Reshaping a minibinder against 2943_t:CDS:1

The target is 2943_t:CDS:1 from Paraglomus, possibly a single domain of that protein.

Target sequence: MVSSTFKEVTVEYYIHLAPVFFGNVTHGIKEIFGALVMKYVPELGGIVLAFSNLRVLSPGQYILEDTPYGHFWVRGNLLLWAPEIGCISSATVTMQSAGHIRLRMYDTFDVIIPVKEIPRDVYGWTDSEAIHQLLRTDTNSLQPVELSNLGQGVWFNKSTGDCIETGSDLEFKVIKMKFEIKGDAEETVIIGSLDIGEREMQSDPGSMSASNE

Starting binder: PKILEVEIPRKLLKQVLQILQDQVDKGAKFEELEGDYDGTFEAEILDDDPEAEFVLNEQTFTYEPR

Predicted starting complex, target first:
Amino acid sequence: MVSSTFKEVTVEYYIHLAPVFFGNVTHGIKEIFGALVMKYVPELGGIVLAFSNLRVLSPGQYILEDTPYGHFWVRGNLLLWAPEIGCISSATVTMQSAGHIRLRMYDTFDVIIPVKEIPRDVYGWTDSEAIHQLLRTDTNSLQPVELSNLGQGVWFNKSTGDCIETGSDLEFKVIKMKFEIKGDAEETVIIGSLDIGEREMQSDPGSMSASNE
Amino acid sequence: PKILEVEIPRKLLKQVLQILQDQVDKGAKFEELEGDYDGTFEAEILDDDPEAEFVLNEQTFTYEPR
């Protein structure tokens, strides 16, 4: 099965609440759980999409009175999204270079497609998109060429000549999720591949199903 | 699929709803799994919830009514 799964799990977390929240503990707890949203939690095997049913259990705040923080056991439900490795996803291209393509998925997750995952029998790289477009064009149309585009490279499909445009959506296969800590923040980076294989729409032998709906 | 009542930070609502819609349209399955997940984490005061009754004043580090 090459589709993602939603899961709902019940968690019990021991939470340290800063004193600024002592006037509204419920709000502080919601801020903490809200900070998990759109983050990958390796222990749960998924990305947190939402939370619900937050309940403060018997607090342990008397254990560490010499600390400025309140300590609470909190039970709650988390809605998880667990994409499977090998699933096909789509994201917006944000940057491309000879070494990789970078995308943003759902305005939140960074996706990197390294060059080794770009099949070179399908795609080629050119150091100048503007020159590639001119060479591909029938040349009877006069188009302004922005000087800023002359040094910007692009990946292109060798059979159609179509360029992968920054700002456009691109399908890829998820091959790995990475978690990096930068300072005090965790970051999730998805590693993708353009070598999707023939089990998906890339191997469609005919025209697209434009008669959908 | 199952209808859930959940809470989502307002600044992430669009992205979460887009994920939910996209994955349901692709036939994503809902699987309830109860597990014993123990965790301790520390969090910083990060996001304001626009629907919250109180908002953080970053200059005084106090919550004030909207």

All structures and changes in binding described here are computer predictions, not laboratory measurements.

The first candidate carries Gln23Glu, and predicted affinity is neither gained nor lost. The starting binder, our initial reference, has no reliable placement on the target. In the candidate, Glu23 in the first helix hydrogen-bonds to target Ser4 and lies against Phe6 and Trp81, but these contacts bring no advantage.

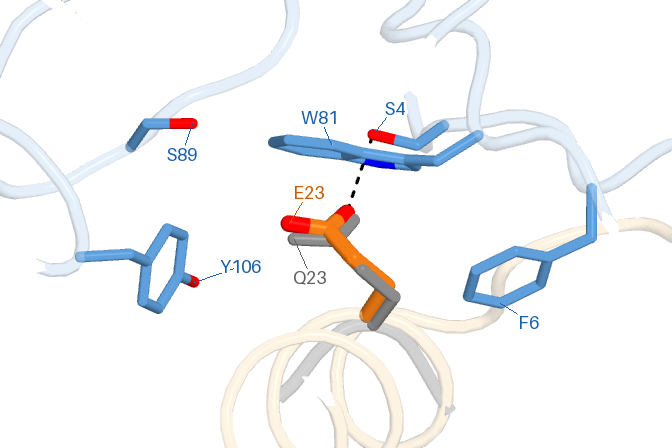
Gln23Glu near target Ser4, Phe6 and Trp81, with the old side chain gray, the new one orange and target residues blue. Only one of the repeated predictions is pictured each time, with dashes for its possible hydrogen bonds; some don't hold up in repeat predictions, and the text doesn't count them.

Carrying Ile45Met in its second strand, the binder is probably no different in strength from the reference. The flexible methionine settles against target Phe21, Glu31 and Ile32, without apparent benefit, and is not kept.

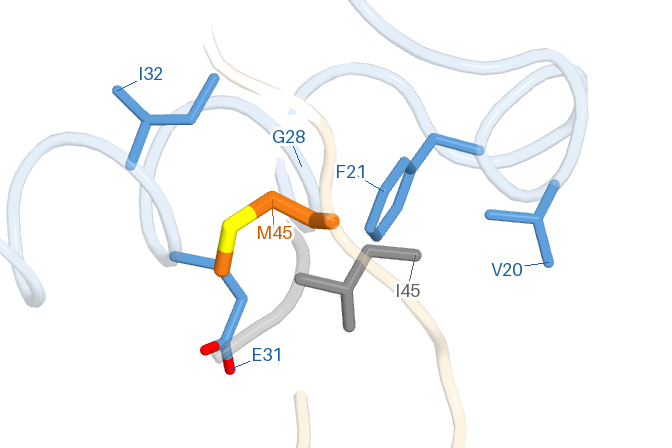
Ile45Met with target Phe21, Glu31 and Ile32.

Following Ile19Phe/Asp47Leu, the target is expected to be bound worse. The substitutions enlarge a side chain in the first helix and remove a charge from a loop. Neither design docks convincingly, so contacts cannot explain the decline.

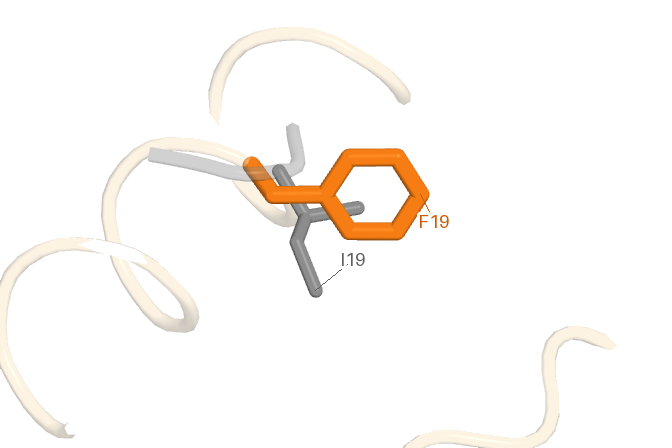
Ile19Phe, with the old binder overlaid on the new pose and no target residue near enough to draw.

Modelled binding after Lys29Arg/Phe30Tyr moves neither up nor down. These loop substitutions conserve a positive charge and an aromatic ring, and the placement remains uncertain.

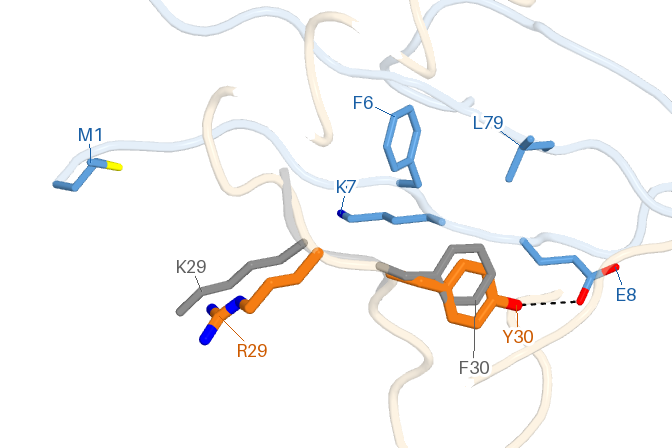
Lys29Arg/Phe30Tyr near target Phe6, Lys7, Glu8 and Leu79.

As a result of Leu12Asn/Glu34Asp, predicted affinity is gained. The binder now has a defined pose, with Asn12 in the first helix resting on target Val37 and Met38, while Asp34, in a loop, makes no lasting contact. That suggests position 12 matters more, although neither substitution is tested alone. This candidate becomes the reference.

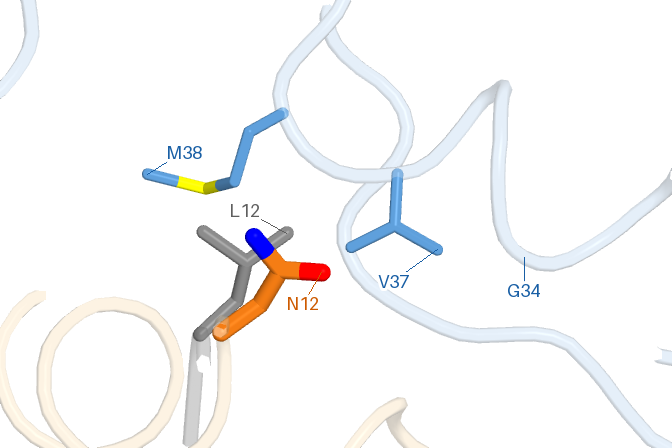
Leu12Asn with target Gly34, Val37 and Met38.

With Gln23Ala, the binder is probably weaker than the new reference. Gln23 hydrogen-bonds to target Ser4 and Tyr106 while lying against Phe6 and Trp81. Alanine is short and has no polar tip, and the pose becomes unreliable, suggesting that this version of the binder depends on the glutamine.

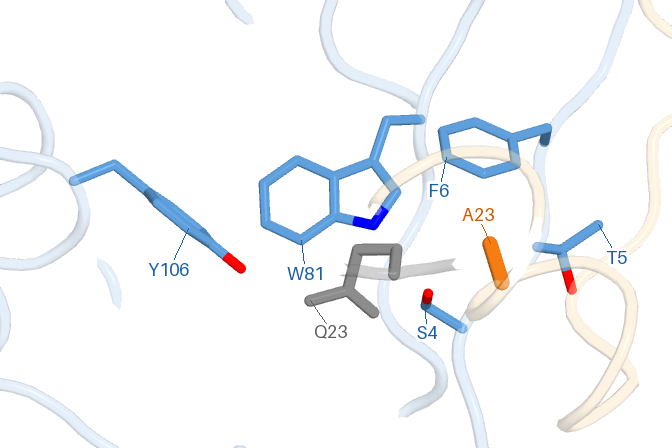
Gln23Ala overlaid on the earlier pose, near target Ser4, Phe6, Trp81 and Tyr106.

Following Gln18Lys/Lys29Gly, the target should be bound about as well as before, according to the model. Lys18 in the first helix leans on target Tyr106 just as glutamine does. The pose shifts, and Gly29 keeps the loop's backbone hydrogen bond to target Phe6 but loses the one to Ser4. Bonding through the backbone may explain why the side chain is dispensable. The reference stands.

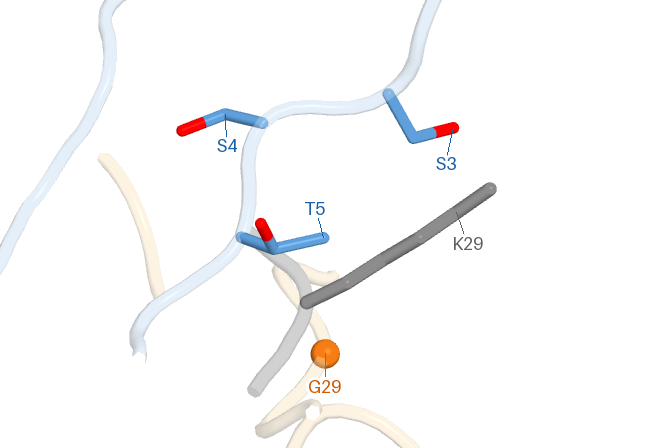
Lys29Gly beside target Ser3, Ser4 and Thr5.

Computed binding after Phe30Trp stays level. The larger ring keeps this loop position against target Phe6 and also reaches Leu79 as the pose adjusts. There appears to be room for extra bulk, but no reward for it.

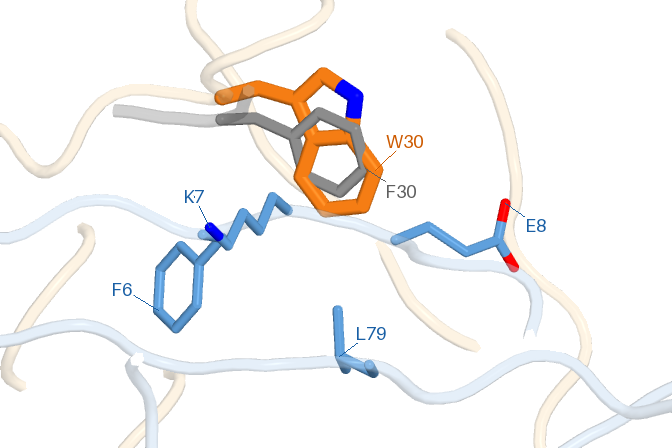
Phe30Trp with target Phe6, Glu8 and Leu79.

Pro9Ala/Gln23Val causes a large loss of predicted affinity, and the binder no longer docks reliably. Pro9, in the first strand, sits against target Gly34 and Val37, and alanine lacks its rigid ring. Valine cannot make the hydrogen bonds of Gln23, and its branched shape suits helices poorly. Either substitution, or both, could be responsible.

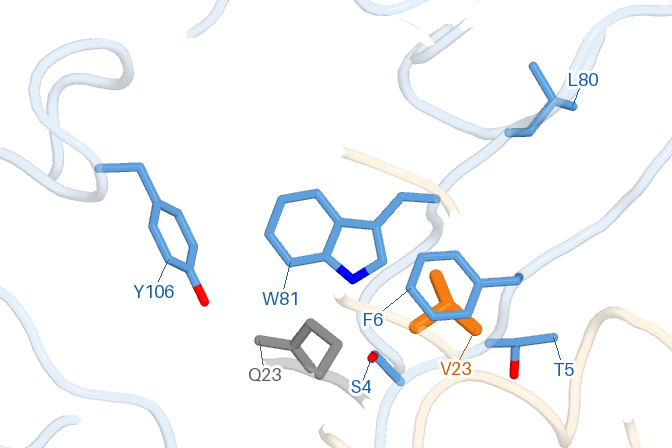
Gln23Val overlaid on the earlier pose, near target Ser4, Phe6, Trp81 and Tyr106.

Carrying Pro9Leu/Asn12Thr, the binder is probably far weaker. Both original residues touch target Val37, with Pro9 also meeting Gly34 and Asn12 meeting Met38, and the defined pose disappears when they are replaced. Proline may hold the shape of the chain leading into the helix, though its effect cannot be separated from that of the accompanying substitutions.

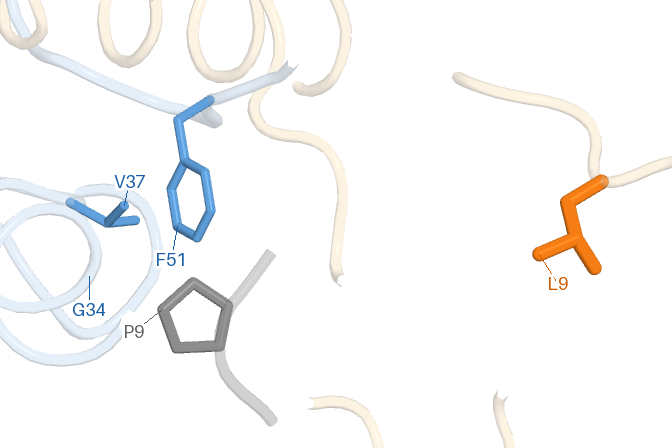
Pro9Leu overlaid on the earlier pose, near target Gly34, Val37 and Phe51.

Following Glu5Thr/Gln18Lys, the target is predicted to be bound better. Position 5, in the first strand, only grazes target Ser52 before and after, and position 18 stays against Tyr106. The pose shifts, and binder Lys29 loses its backbone bond to target Ser4, so the contacts do not account for the gain. Threonine's preference for strands may help, as may the less negative overall charge. Both substitutions enter the reference.

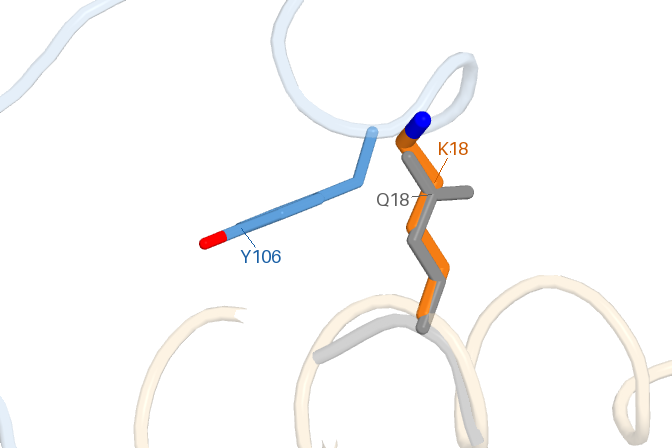
Gln18Lys beside target Tyr106.

Per the model, binding after Gln59Leu moves sharply upward. In the third strand, Gln59 has a backbone hydrogen bond with target Thr10, whereas Leu59 merely brushes Leu79. The larger change is a repositioning of the binder: its Glu7, Val24 and Glu31 gain contact with target Lys30, Phe6 and Lys7, respectively, while its Pro9 leaves target Phe51 and its Gln15 leaves Met38. Leucine therefore seems to act indirectly, by favoring a better overall fit. This candidate is the new reference.

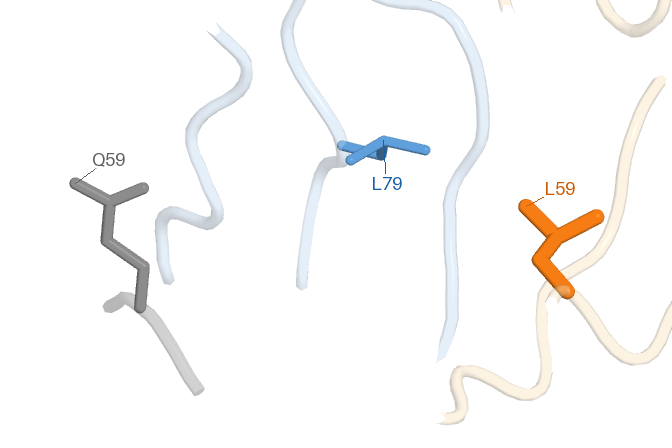
Gln59Leu near target Leu79, with the old binder overlaid on the new pose.

With Val6Ile/Glu7Ile in the first strand, predicted affinity is lost. Position 6 still touches target Ala50. Ile7 keeps the packing and backbone bond with target Phe51, but gives up glutamate's contact and salt bridge with Lys30. Nearby, binder Lys2 loses its salt bridge to target Glu8, and Leu4 comes away from Glu8 and Leu79. New contacts with target Ser52, Met38 and Ile88 apparently do not compensate. The two branched side chains may seat the strand less well.

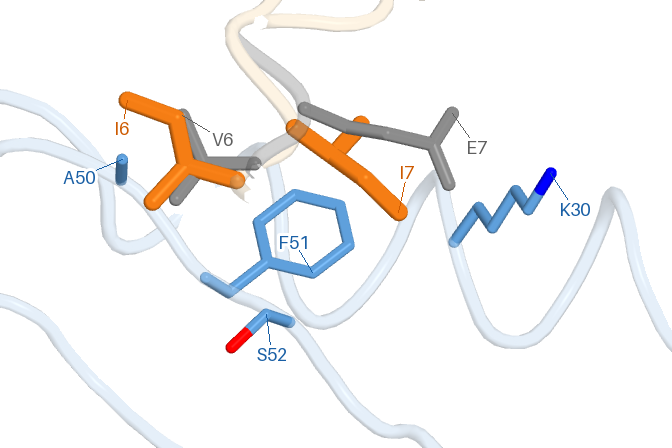
Val6Ile/Glu7Ile with target Lys30, Ala50, Phe51 and Ser52.

Carrying Leu20Phe, the binder is probably as strong as the reference. Leucine in the first helix already covers target Phe6 and Leu49, and phenylalanine extends this to Leu79. The hydrophobic patch seems to accept either, and leucine stays.

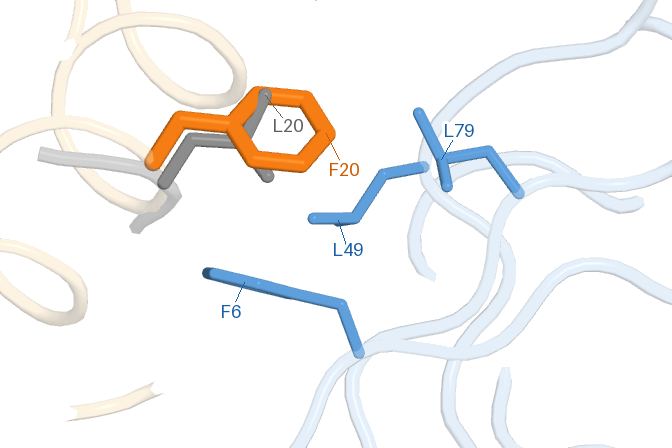
Leu20Phe with target Phe6, Leu49 and Leu79.

Following Gln15Asn/Gln23Ala, the target is expected to be bound about equally well. In the first helix, position 15 trades a hydrogen bond with target Asp107 for one with the backbone of Tyr106. Ala23 loses the bonds to target Ser4 and Tyr106 but still touches Phe6 and Trp81. Since Gln23Ala alone lowers predicted binding in an earlier reference, either the improved interface depends less on glutamine or Asn15 compensates. Neither substitution is kept.

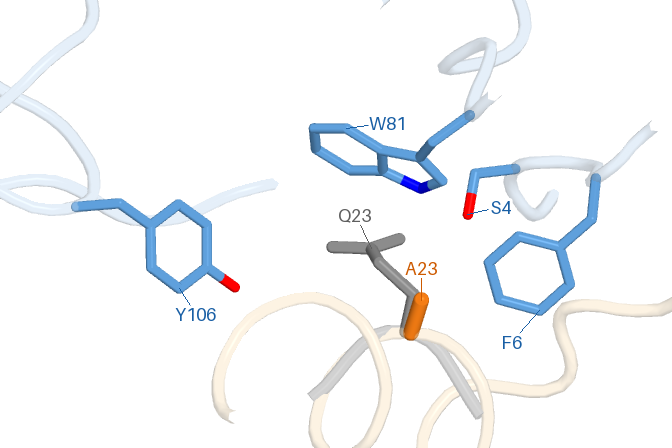
Gln23Ala with target Ser4, Phe6, Trp81 and Tyr106.

Modelled binding after Ile8Val/Phe30His shows no real movement. In the first strand, Ile8 skims target Leu49 and Ala50, while Val8 rests on Ala50. His30 retains contact with target Phe6 and exchanges Leu79 for a hydrogen bond to Glu8, which looks like an even trade. The reference is unchanged.

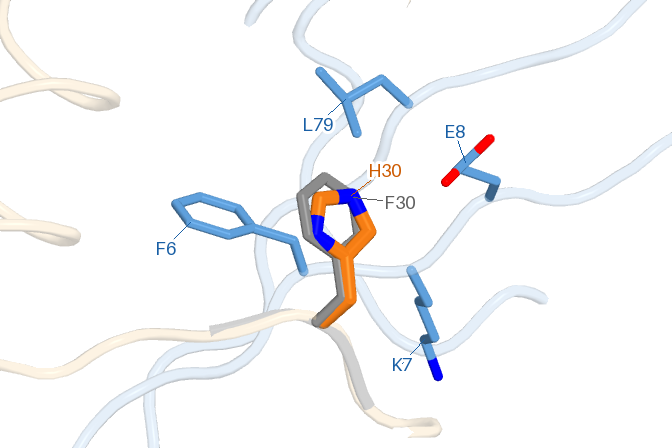
Phe30His with target Phe6, Glu8 and Leu79.

Glu7Leu/Glu31Asp brings neither gain nor loss in predicted affinity. Leu7 cannot form the salt bridge to target Lys30, yet it still lies against Lys30 and Phe51 and keeps the backbone bond to Phe51. In the loop, Asp31 keeps its backbone bond to target Phe6 but no longer touches Lys7, and binder Glu32 is no longer close to the like-charged target Glu8. That relief may offset the losses. The result suggests that the missing salt bridge alone does not explain the decline with Val6Ile/Glu7Ile.

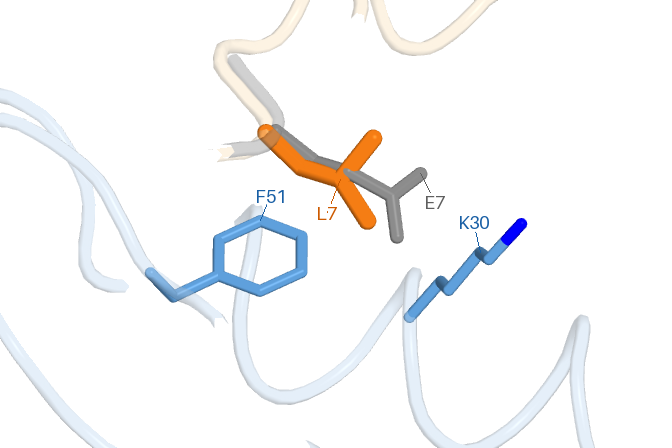
Glu7Leu with target Lys30 and Phe51.

The best design overall is the Gln59Leu candidate, which carries Glu5Thr/Leu12Asn/Gln18Lys/Glu34Asp/Gln59Leu. It has a confidently modelled interface and is predicted to bind far better than the start.

Final binder: PKILTVEIPRKNLKQVLKILQDQVDKGAKFEELDGDYDGTFEAEILDDDPEAEFVLNELTFTYEPR

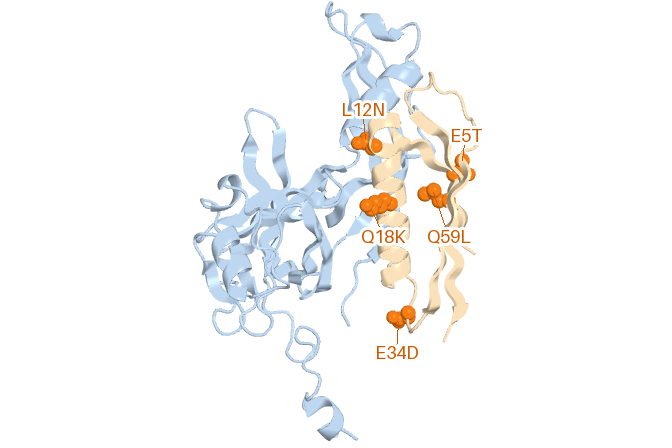
The final complex, with the target pale blue, the binder pale orange and side chains that differ from the start shown as orange spheres.

The predictions favor a binder that covers the target's hydrophobic surface. Binder Val16, Ile19 and Leu20 lie across target Met38 and Leu49, with Ile19 also reaching Trp81, Tyr106 and Phe109. Target Phe6 is surrounded by binder Leu20, Gln23, Val24, Ala28, Phe30 and Phe61. Medium-sized nonpolar residues suit the helix core of this interface, and position 30 accepts several aromatic rings, but extra bulk at 20 or 30 adds nothing.

Backbone hydrogen bonds secure the edges, from binder position 7 to target Phe51 and from 29 and 31 to Phe6, and these positions tolerate some variation. Polar side chains line the rim: binder Lys2 and Glu7 pair with target Glu8 and Lys30, while binder Gln15, Asp22 and Gln23 bond to the target's Asp107, Tyr106 and Ser4 region.

The predictions also favor keeping Pro9 and Asn12 against target Val37, and leucine at 59, the one gain traced to a single substitution. They argue against replacing Pro9, placing isoleucine at both 6 and 7, or shortening Gln23 while the pose is still fragile.